Client: How does a binder grip a helical surface where greasy side chains sit among polar and charged ones? My target is the Clostridium lichenan-specific phosphotransferase enzyme IIA component, and the binder is a nanobody, both numbered sequentially.

Target: MEGMELIAFNIISNVGTAKSMGIQALIKGRGGNVEEAEKLLEDASVFMREGHKSHAQLIQEEAKGNKQELSLILMHAEDQLMASEIILSLAKEILYMQKEINDLKKK

Starting binder: EVQLVESGGGLVQPGRSLTLSCAASGFTLSGNAAGWYRQAPGKQRELVAAIMGEPTKYADSVKGRFTISRDNAKNSIYLQMNSLRPEDTALYYCAAVDSAYDFTQWGQGTQVTVSS

Computed backbone of the complex, before any changes:
């Protein structure tokens, strides 16, 4: 597929942005900036959805019988999609824990 | 400090050319994948060109008119835009994937307006 590298780059760039925002949210939450951290996680979801949308194009083409050529950049896009999903899921849970810790410190 | 800074945008007439530059600081572009995105008002951001090592790839809408290149000595990527059309009007962003940590850096964007 001529556009496969573009689709892979688009997946990587969007989910990489989401991953970075998730990590930044945890840094902000540890510093007490919980509202900013929650906004970062919300915004990260937008980038994650764009990554999933690009990935869905590959799945739909394969289901139609337009088989994709395997490549290292495509495999990297798959591993970064999973990594970013996991990091964002954990970031939401860790931010909740940071909020509990910050509230306990006020007492 | 890791930063991407775009430059070269402006107002141009249809049919003319423009070169966008994106300079990286705080990390090395050589060995990393990089690309140009654009976002027109009311539209979603779209990838228009990418350079992955030496191979370059283009969206169909710009193929044959746009050329992405990299100058490792200047730690910069460029987008040469020829035969500009009004539909090329957009805010243009560069993006780079840092392979050491696999996260994306974005520039602030540079506006390109193509109109009579």
């Amino acid at each position: 597929m001529e556009g496969m590298e573009l689709i892979a780059f688009n997946i990587i760039s969007n989910v990489g942005t989401a991953k970075s925002m998730g990590i930044q949210a945890l840094i902000k939450g540890r510093g007490g900036n919980v509202e900013e951290a929650e906004k970062l996680l919300e915004d990260a979801s937008v980038f994650m959805r764009e990554g999933h949308k690009s990935h869905a194009q590959l799945i739909q083409e394969e289901a139609k019988g337009n088989k994709q050529e395997l490549s290292l950049i495509l495999m990297h896009a798959e591993d970064q999609l999973m990594a970013s999903e996991i990091i964002l899921s954990l970031a939401k849970e860790i931010l909740y824990m940071q909020k509990e810790i910050n509230d306990l410190k006020k007492k | 400090e890791v930063q991407l800074v775009e430059s070269g945008g402006g107002l141009v007439q249809p049919g003319r050319s423009l070169t966008l530059s994106c300079a990286a600081s705080g990390f090395t572009l050589s060995g990393n994948a990089a690309g140009w995105y654009r976002q027109a008002p009311g539209k979603q951001r779209e990838l228009v060109a990418a350079i992955m090592g030496e191979p370059t790839k283009y969206a169909d809408s710009v193929k044959g008119r746009f050329t992405i290149s990299r100058d490792n000595a200047k730690n910069s990527i460029y987008l040469q835009m020829n035969s500009l059309r009004p539909e090329d009007t957009a805010l243009y962003y560069c993006a780079a994937v840092d392979s050491a940590y696999d996260f994306t850096q974005w520039g602030q964007g540079t506006q390109v307006t193509v109109s009579s």

Consultant: It must cover the greasy parts without stranding polar groups away from water or a partner. Every structure and outcome here comes from computation, not measurement.

Client: Is the first step, A34L+A59Y, enhancing, neutral or detrimental?

Consultant: Neutral, by prediction, so the start remains the parent sequence. Binder Tyr59 reaches target Leu6, while position 34 still only grazes target Phe9. Elsewhere, gains come with losses, including binder Asp102's hydrogen bond to target His76.

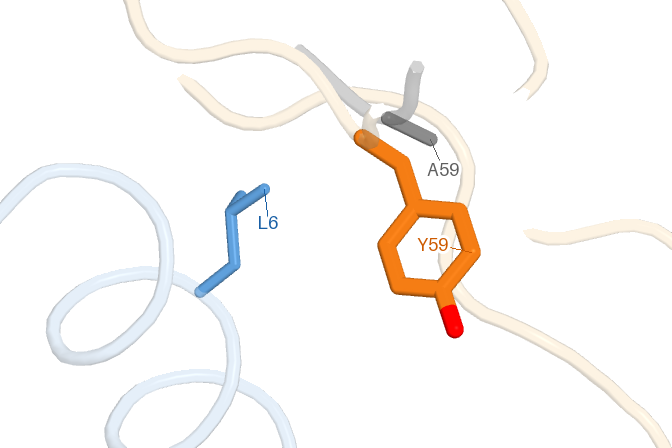
A59Y beside target Leu6, with the old side chain gray, the new one orange and the target blue. The close-ups each come from a single predicted structure, whose polar contacts are dashed; the description keeps to bonds found in a majority of the models.

Client: Does K57Y+Y58I bind more tightly than the parent sequence?

Consultant: Yes, it is predicted to, and both replacements carry forward. Binder Lys57 rests on target Leu6, whereas Tyr57 covers Glu2 and Glu5 too. Binder position 58 stays peripheral. The broad ring may help, but this step cannot separate the two replacements.

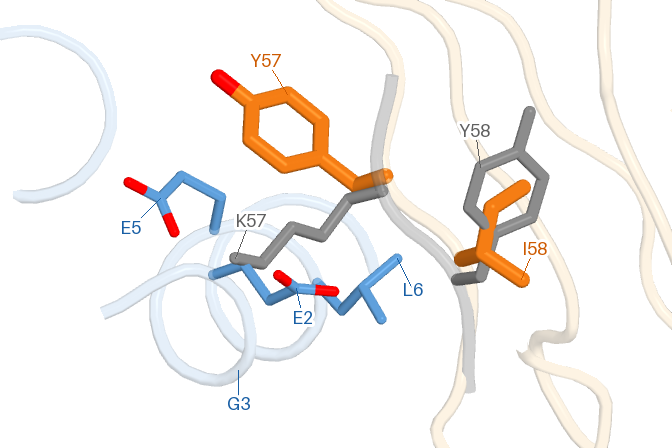
K57Y+Y58I near target Glu2, Glu5 and Leu6.

Client: Is D102F+F103L harmful or helpful to the complex?

Consultant: Helpful in the model, and both are kept. Binder Phe102 lies against target Gln80, giving up aspartate's hydrogen bonds to it and His76. Binder Leu103 retains target Lys19 and Ile23 but drops Ser20. These contacts do not explain the gain.

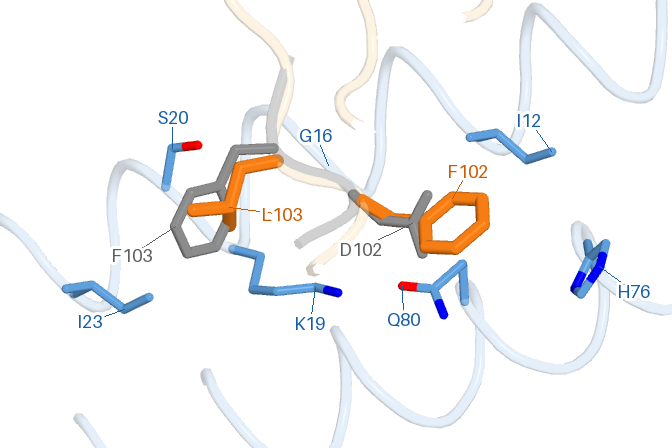
D102F+F103L with target Lys19, Ile23, His76 and Gln80.

Client: How does F102E+L103R affect the favorability of binding?

Consultant: It is predicted to go down. Binder position 102 loses target Gln80, position 103 loses target Lys19 and Ile23, and binder Thr104 releases target Gly16. The charged pair may prefer water to this surface.

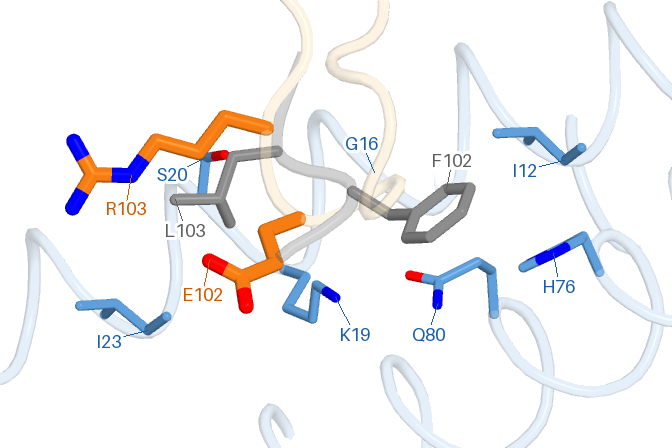
F102E+L103R with target Gly16, Lys19, Ser20 and Gln80.

Client: How would you classify G35R?

Consultant: Strongly detrimental to predicted affinity. Binder Gly35 only brushes target Phe9, and with arginine no reliable arrangement emerges. There is probably no room for a long, charged side chain.

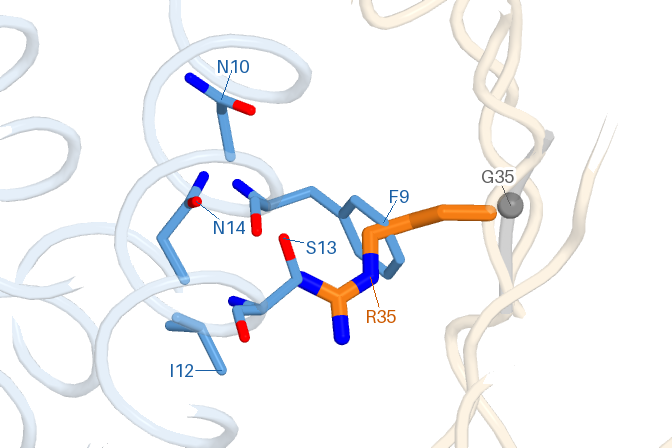
G35R laid onto the earlier pose, near target Phe9, Asn10 and Ser13.

Client: Does A33L tighten binding?

Consultant: Yes, computed binding is tighter, and it joins the parent sequence. Binder Ala33 meets target Phe9; leucine keeps that contact and extends to Ile12. Bridging two hydrophobic side chains plausibly shields more greasy surface from water.

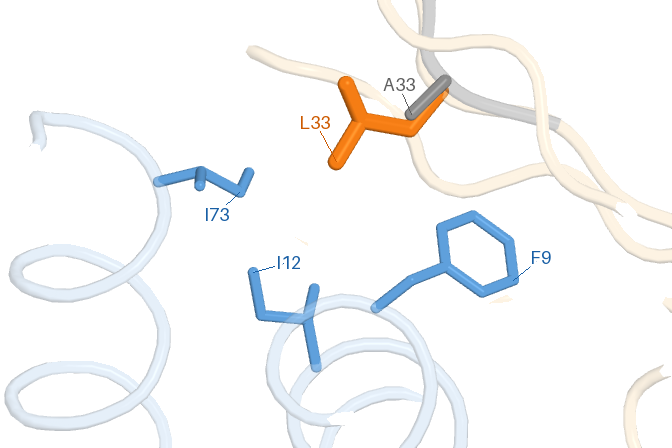
A33L with target Phe9, Ile12 and Ile73.

Client: Does L33Y+A50I help or harm?

Consultant: Neither, as modelled, so it is not kept. Binder Tyr33 holds target Phe9 but trades Ile12 for Ile73. Binder Ile50 adds target Glu5 and Leu6, while binder Met52 loses target Phe9. The changes may offset each other.

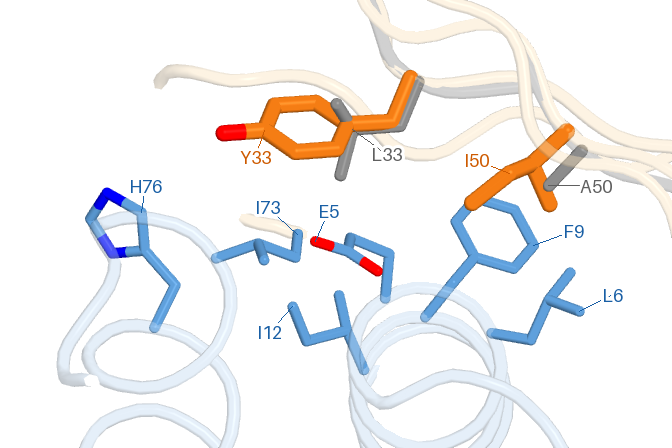
L33Y+A50I with target Leu6, Phe9, Ile12 and Ile73.

Client: What happens to favorability with M52H+Y57V?

Consultant: It falls in the prediction. Binder Met52 spans target Glu5, Phe9 and Ile73, but histidine finds no lasting contact. Binder Val57 still meets target Glu5 and Leu6, and Glu2 as well. Losing methionine's packing is a plausible cause, though not an isolated one.

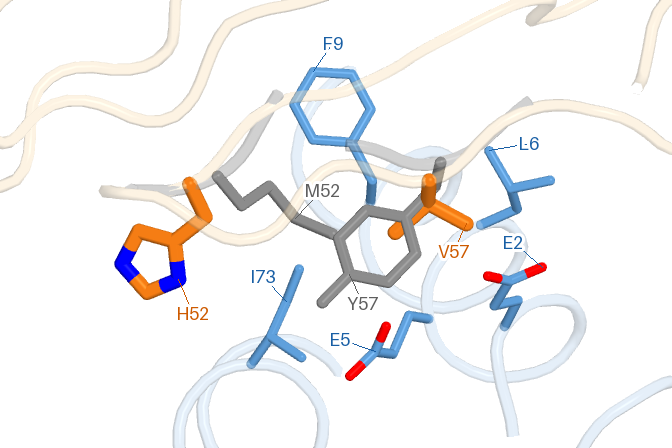
M52H+Y57V with target Glu5, Leu6, Phe9 and Ile73.

Client: Is Y101E enhancing, neutral or detrimental?

Consultant: Neutral for predicted affinity, and the parent sequence stands. Binder residue 101 hydrogen-bonds to target Lys19 through its backbone, which glutamate supplies just as tyrosine does.

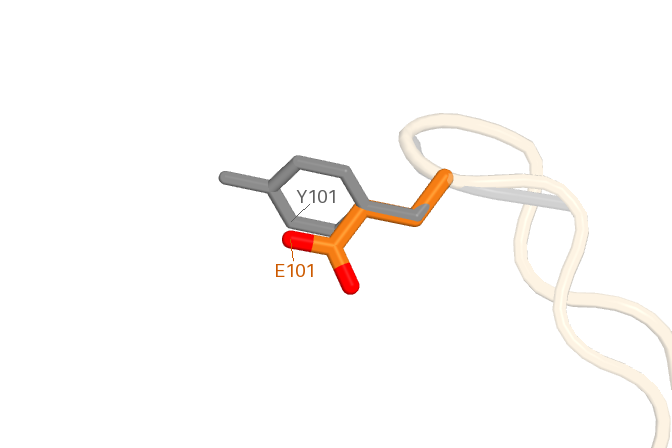
Y101E, with no target residue close enough to draw.

Client: Does M52Y+F102Q bind more tightly?

Consultant: No, modelled binding is essentially unchanged. Binder Tyr52 preserves methionine's contacts with target Glu5, Phe9 and Ile73, adding hydrogen bonds to the backbone of the first two. Binder Gln102 keeps target His76 and Gln80 but loses Ile12. Neither replacement is retained.

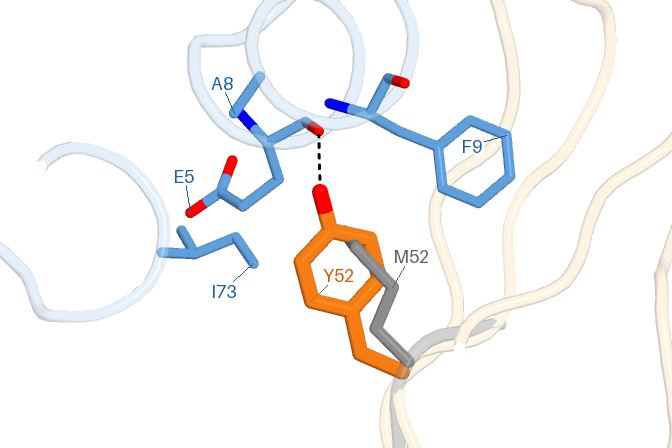
M52Y with target Glu5, Ala8, Phe9 and Ile73.

Client: Is A34F+Y57H harmful or helpful?

Consultant: Roughly neutral by computation, so the parent sequence stays. Binder His57 lies on target Glu5 and Leu6 as tyrosine does, suggesting another ring can serve. Binder Phe34 hardly engages target Phe9, and binder Leu33 slips off target Ile12.

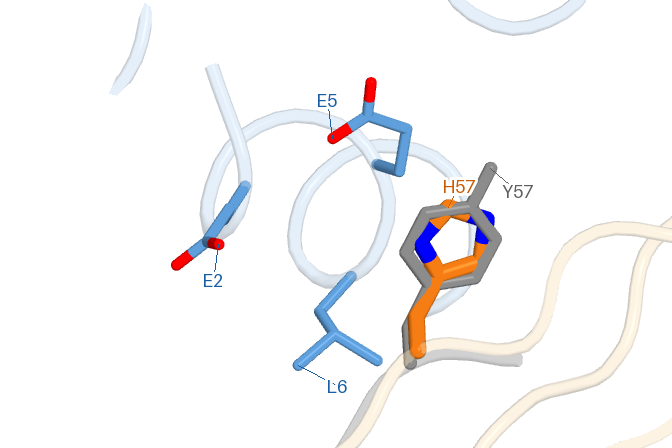
Y57H with target Glu2, Glu5 and Leu6.

Client: How does F102D alone affect favorability?

Consultant: It is expected to be unaffected, and binder Phe102 stays. Aspartate gives up target Ile12 but keeps Gln80 and hydrogen-bonds to His76, apparently a fair exchange. That hints that Leu103 matters in the earlier D102F+F103L gain, although the parent sequence now differs.

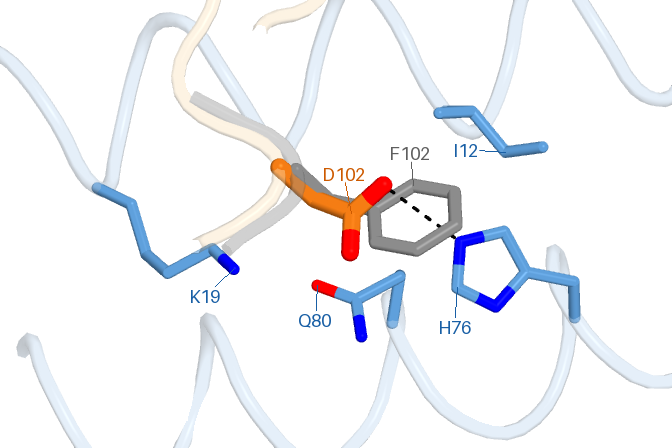
F102D with target Ile12, His76 and Gln80.

Client: Which class does A34W fall into?

Consultant: Neutral in the model, and not kept. Even tryptophan only skims target Phe9, like alanine, leucine and phenylalanine, so this binder side chain probably points away from the interface.

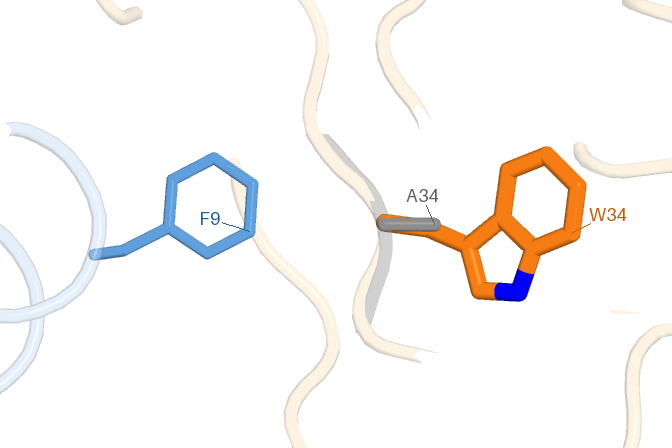
A34W with target Phe9.

Client: Is binding tighter with L33S+M52R?

Consultant: No, it is predicted to be far weaker. Binder Ser33 loses target Ile12, and binder Arg52 keeps target Ile73 but leaves Glu5 and Phe9. Both bring polar groups to a greasy patch, and either could be responsible.

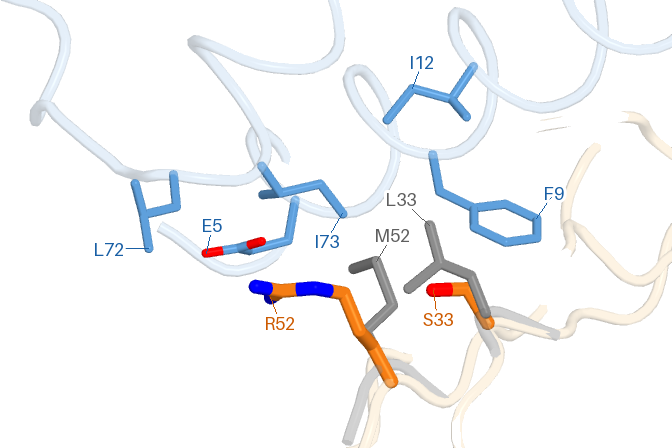
L33S+M52R with target Glu5, Phe9, Ile12 and Ile73.

Client: Does F102V+T104I harm or help the complex?

Consultant: It does severe harm in the prediction. Neither new residue holds a stable contact. Binder Phe102's packing on target Ile12, His76 and Gln80 disappears, as do binder Thr104's hydrogen bonds to target Ser13, Gly16, Thr17 and Ser20. Since position 102 tolerates aspartate and glutamine, threonine's lost hydroxyl is a reasonable suspect, but T104I never appears alone.

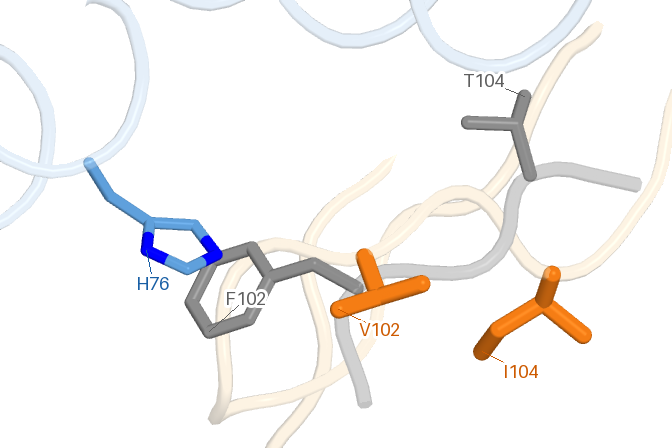
F102V+T104I near target His76, with the old binder laid onto the new pose.

Client: Does favorability shift with F102D+L103V?

Consultant: It stays level in the model, leaving the parent sequence intact. Binder Asp102 again bonds to target His76, while binder Val103 keeps target Lys19 and exchanges Ile23 for Ser20. A smaller aliphatic group seems acceptable there.

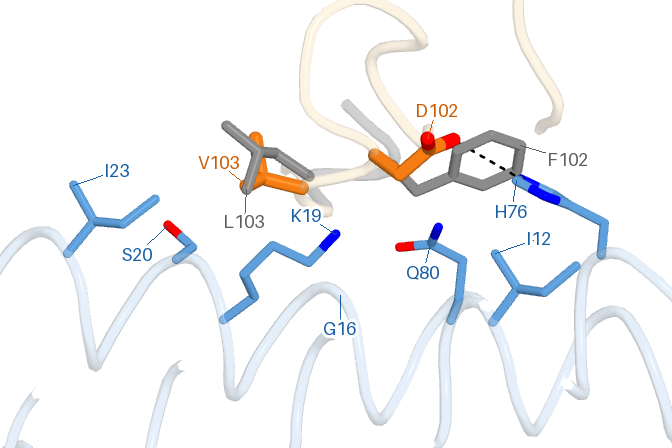
F102D+L103V with target Lys19, Ser20, Ile23 and His76.

Client: Is M52K enhancing, neutral or detrimental?

Consultant: Highly detrimental to computed affinity. Binder Met52 sits against target Glu5, Phe9 and Ile73, whereas lysine yields no trustworthy pose. Burying a charge likely costs too much even beside that glutamate, which fits the poor arginine variant and the tolerated tyrosine one.

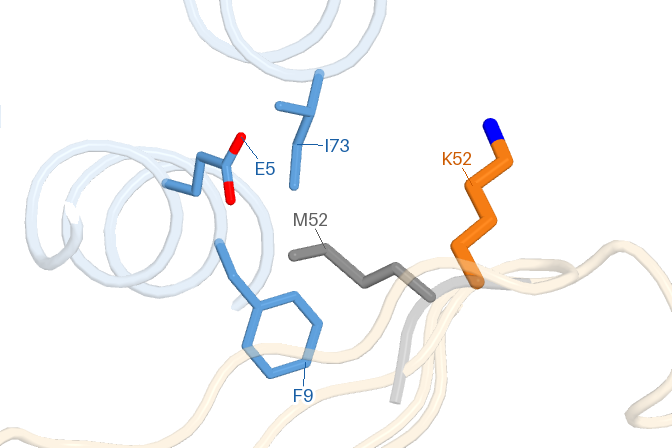
M52K with target Glu5, Phe9 and Ile73.

Client: Which design ranks highest overall?

Consultant: The one carrying A33L+K57Y+Y58I+D102F+F103L. It ranks far above the start, with moderate confidence in its predicted interface.

Final binder: EVQLVESGGGLVQPGRSLTLSCAASGFTLSGNLAGWYRQAPGKQRELVAAIMGEPTYIADSVKGRFTISRDNAKNSIYLQMNSLRPEDTALYYCAAVDSAYFLTQWGQGTQVTVSS

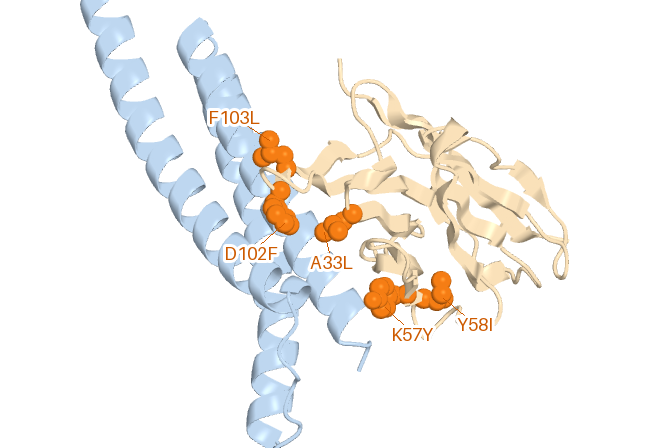
The final complex, with the target pale blue, the binder pale orange and side chains that differ from the start as orange spheres.

Client: So what does this target want from a binder?

Consultant: The predictions favor hydrophobic cover over target Phe9, Ile12 and Ile73, from leucine at binder position 33 and methionine at 52. Tyrosine is tolerated at either in paired replacements. Binder Tyr37, Leu47 and Ala50 also surround target Phe9, and a ring at binder position 57 suits target Glu5 and Leu6.

Further along the helix, they favor binder Thr104 hydrogen-bonding to the target backbone, beside an aliphatic residue at 103 against target Lys19. Binder position 102 can either pack on target His76 or hydrogen-bond to it, while the replacements at 34, 59 and 101 offer little. They disfavor arginine at binder position 35, positive charge at 52, charging 102 and 103 together, and replacing Phe102 and Thr104 together with branched hydrophobic residues.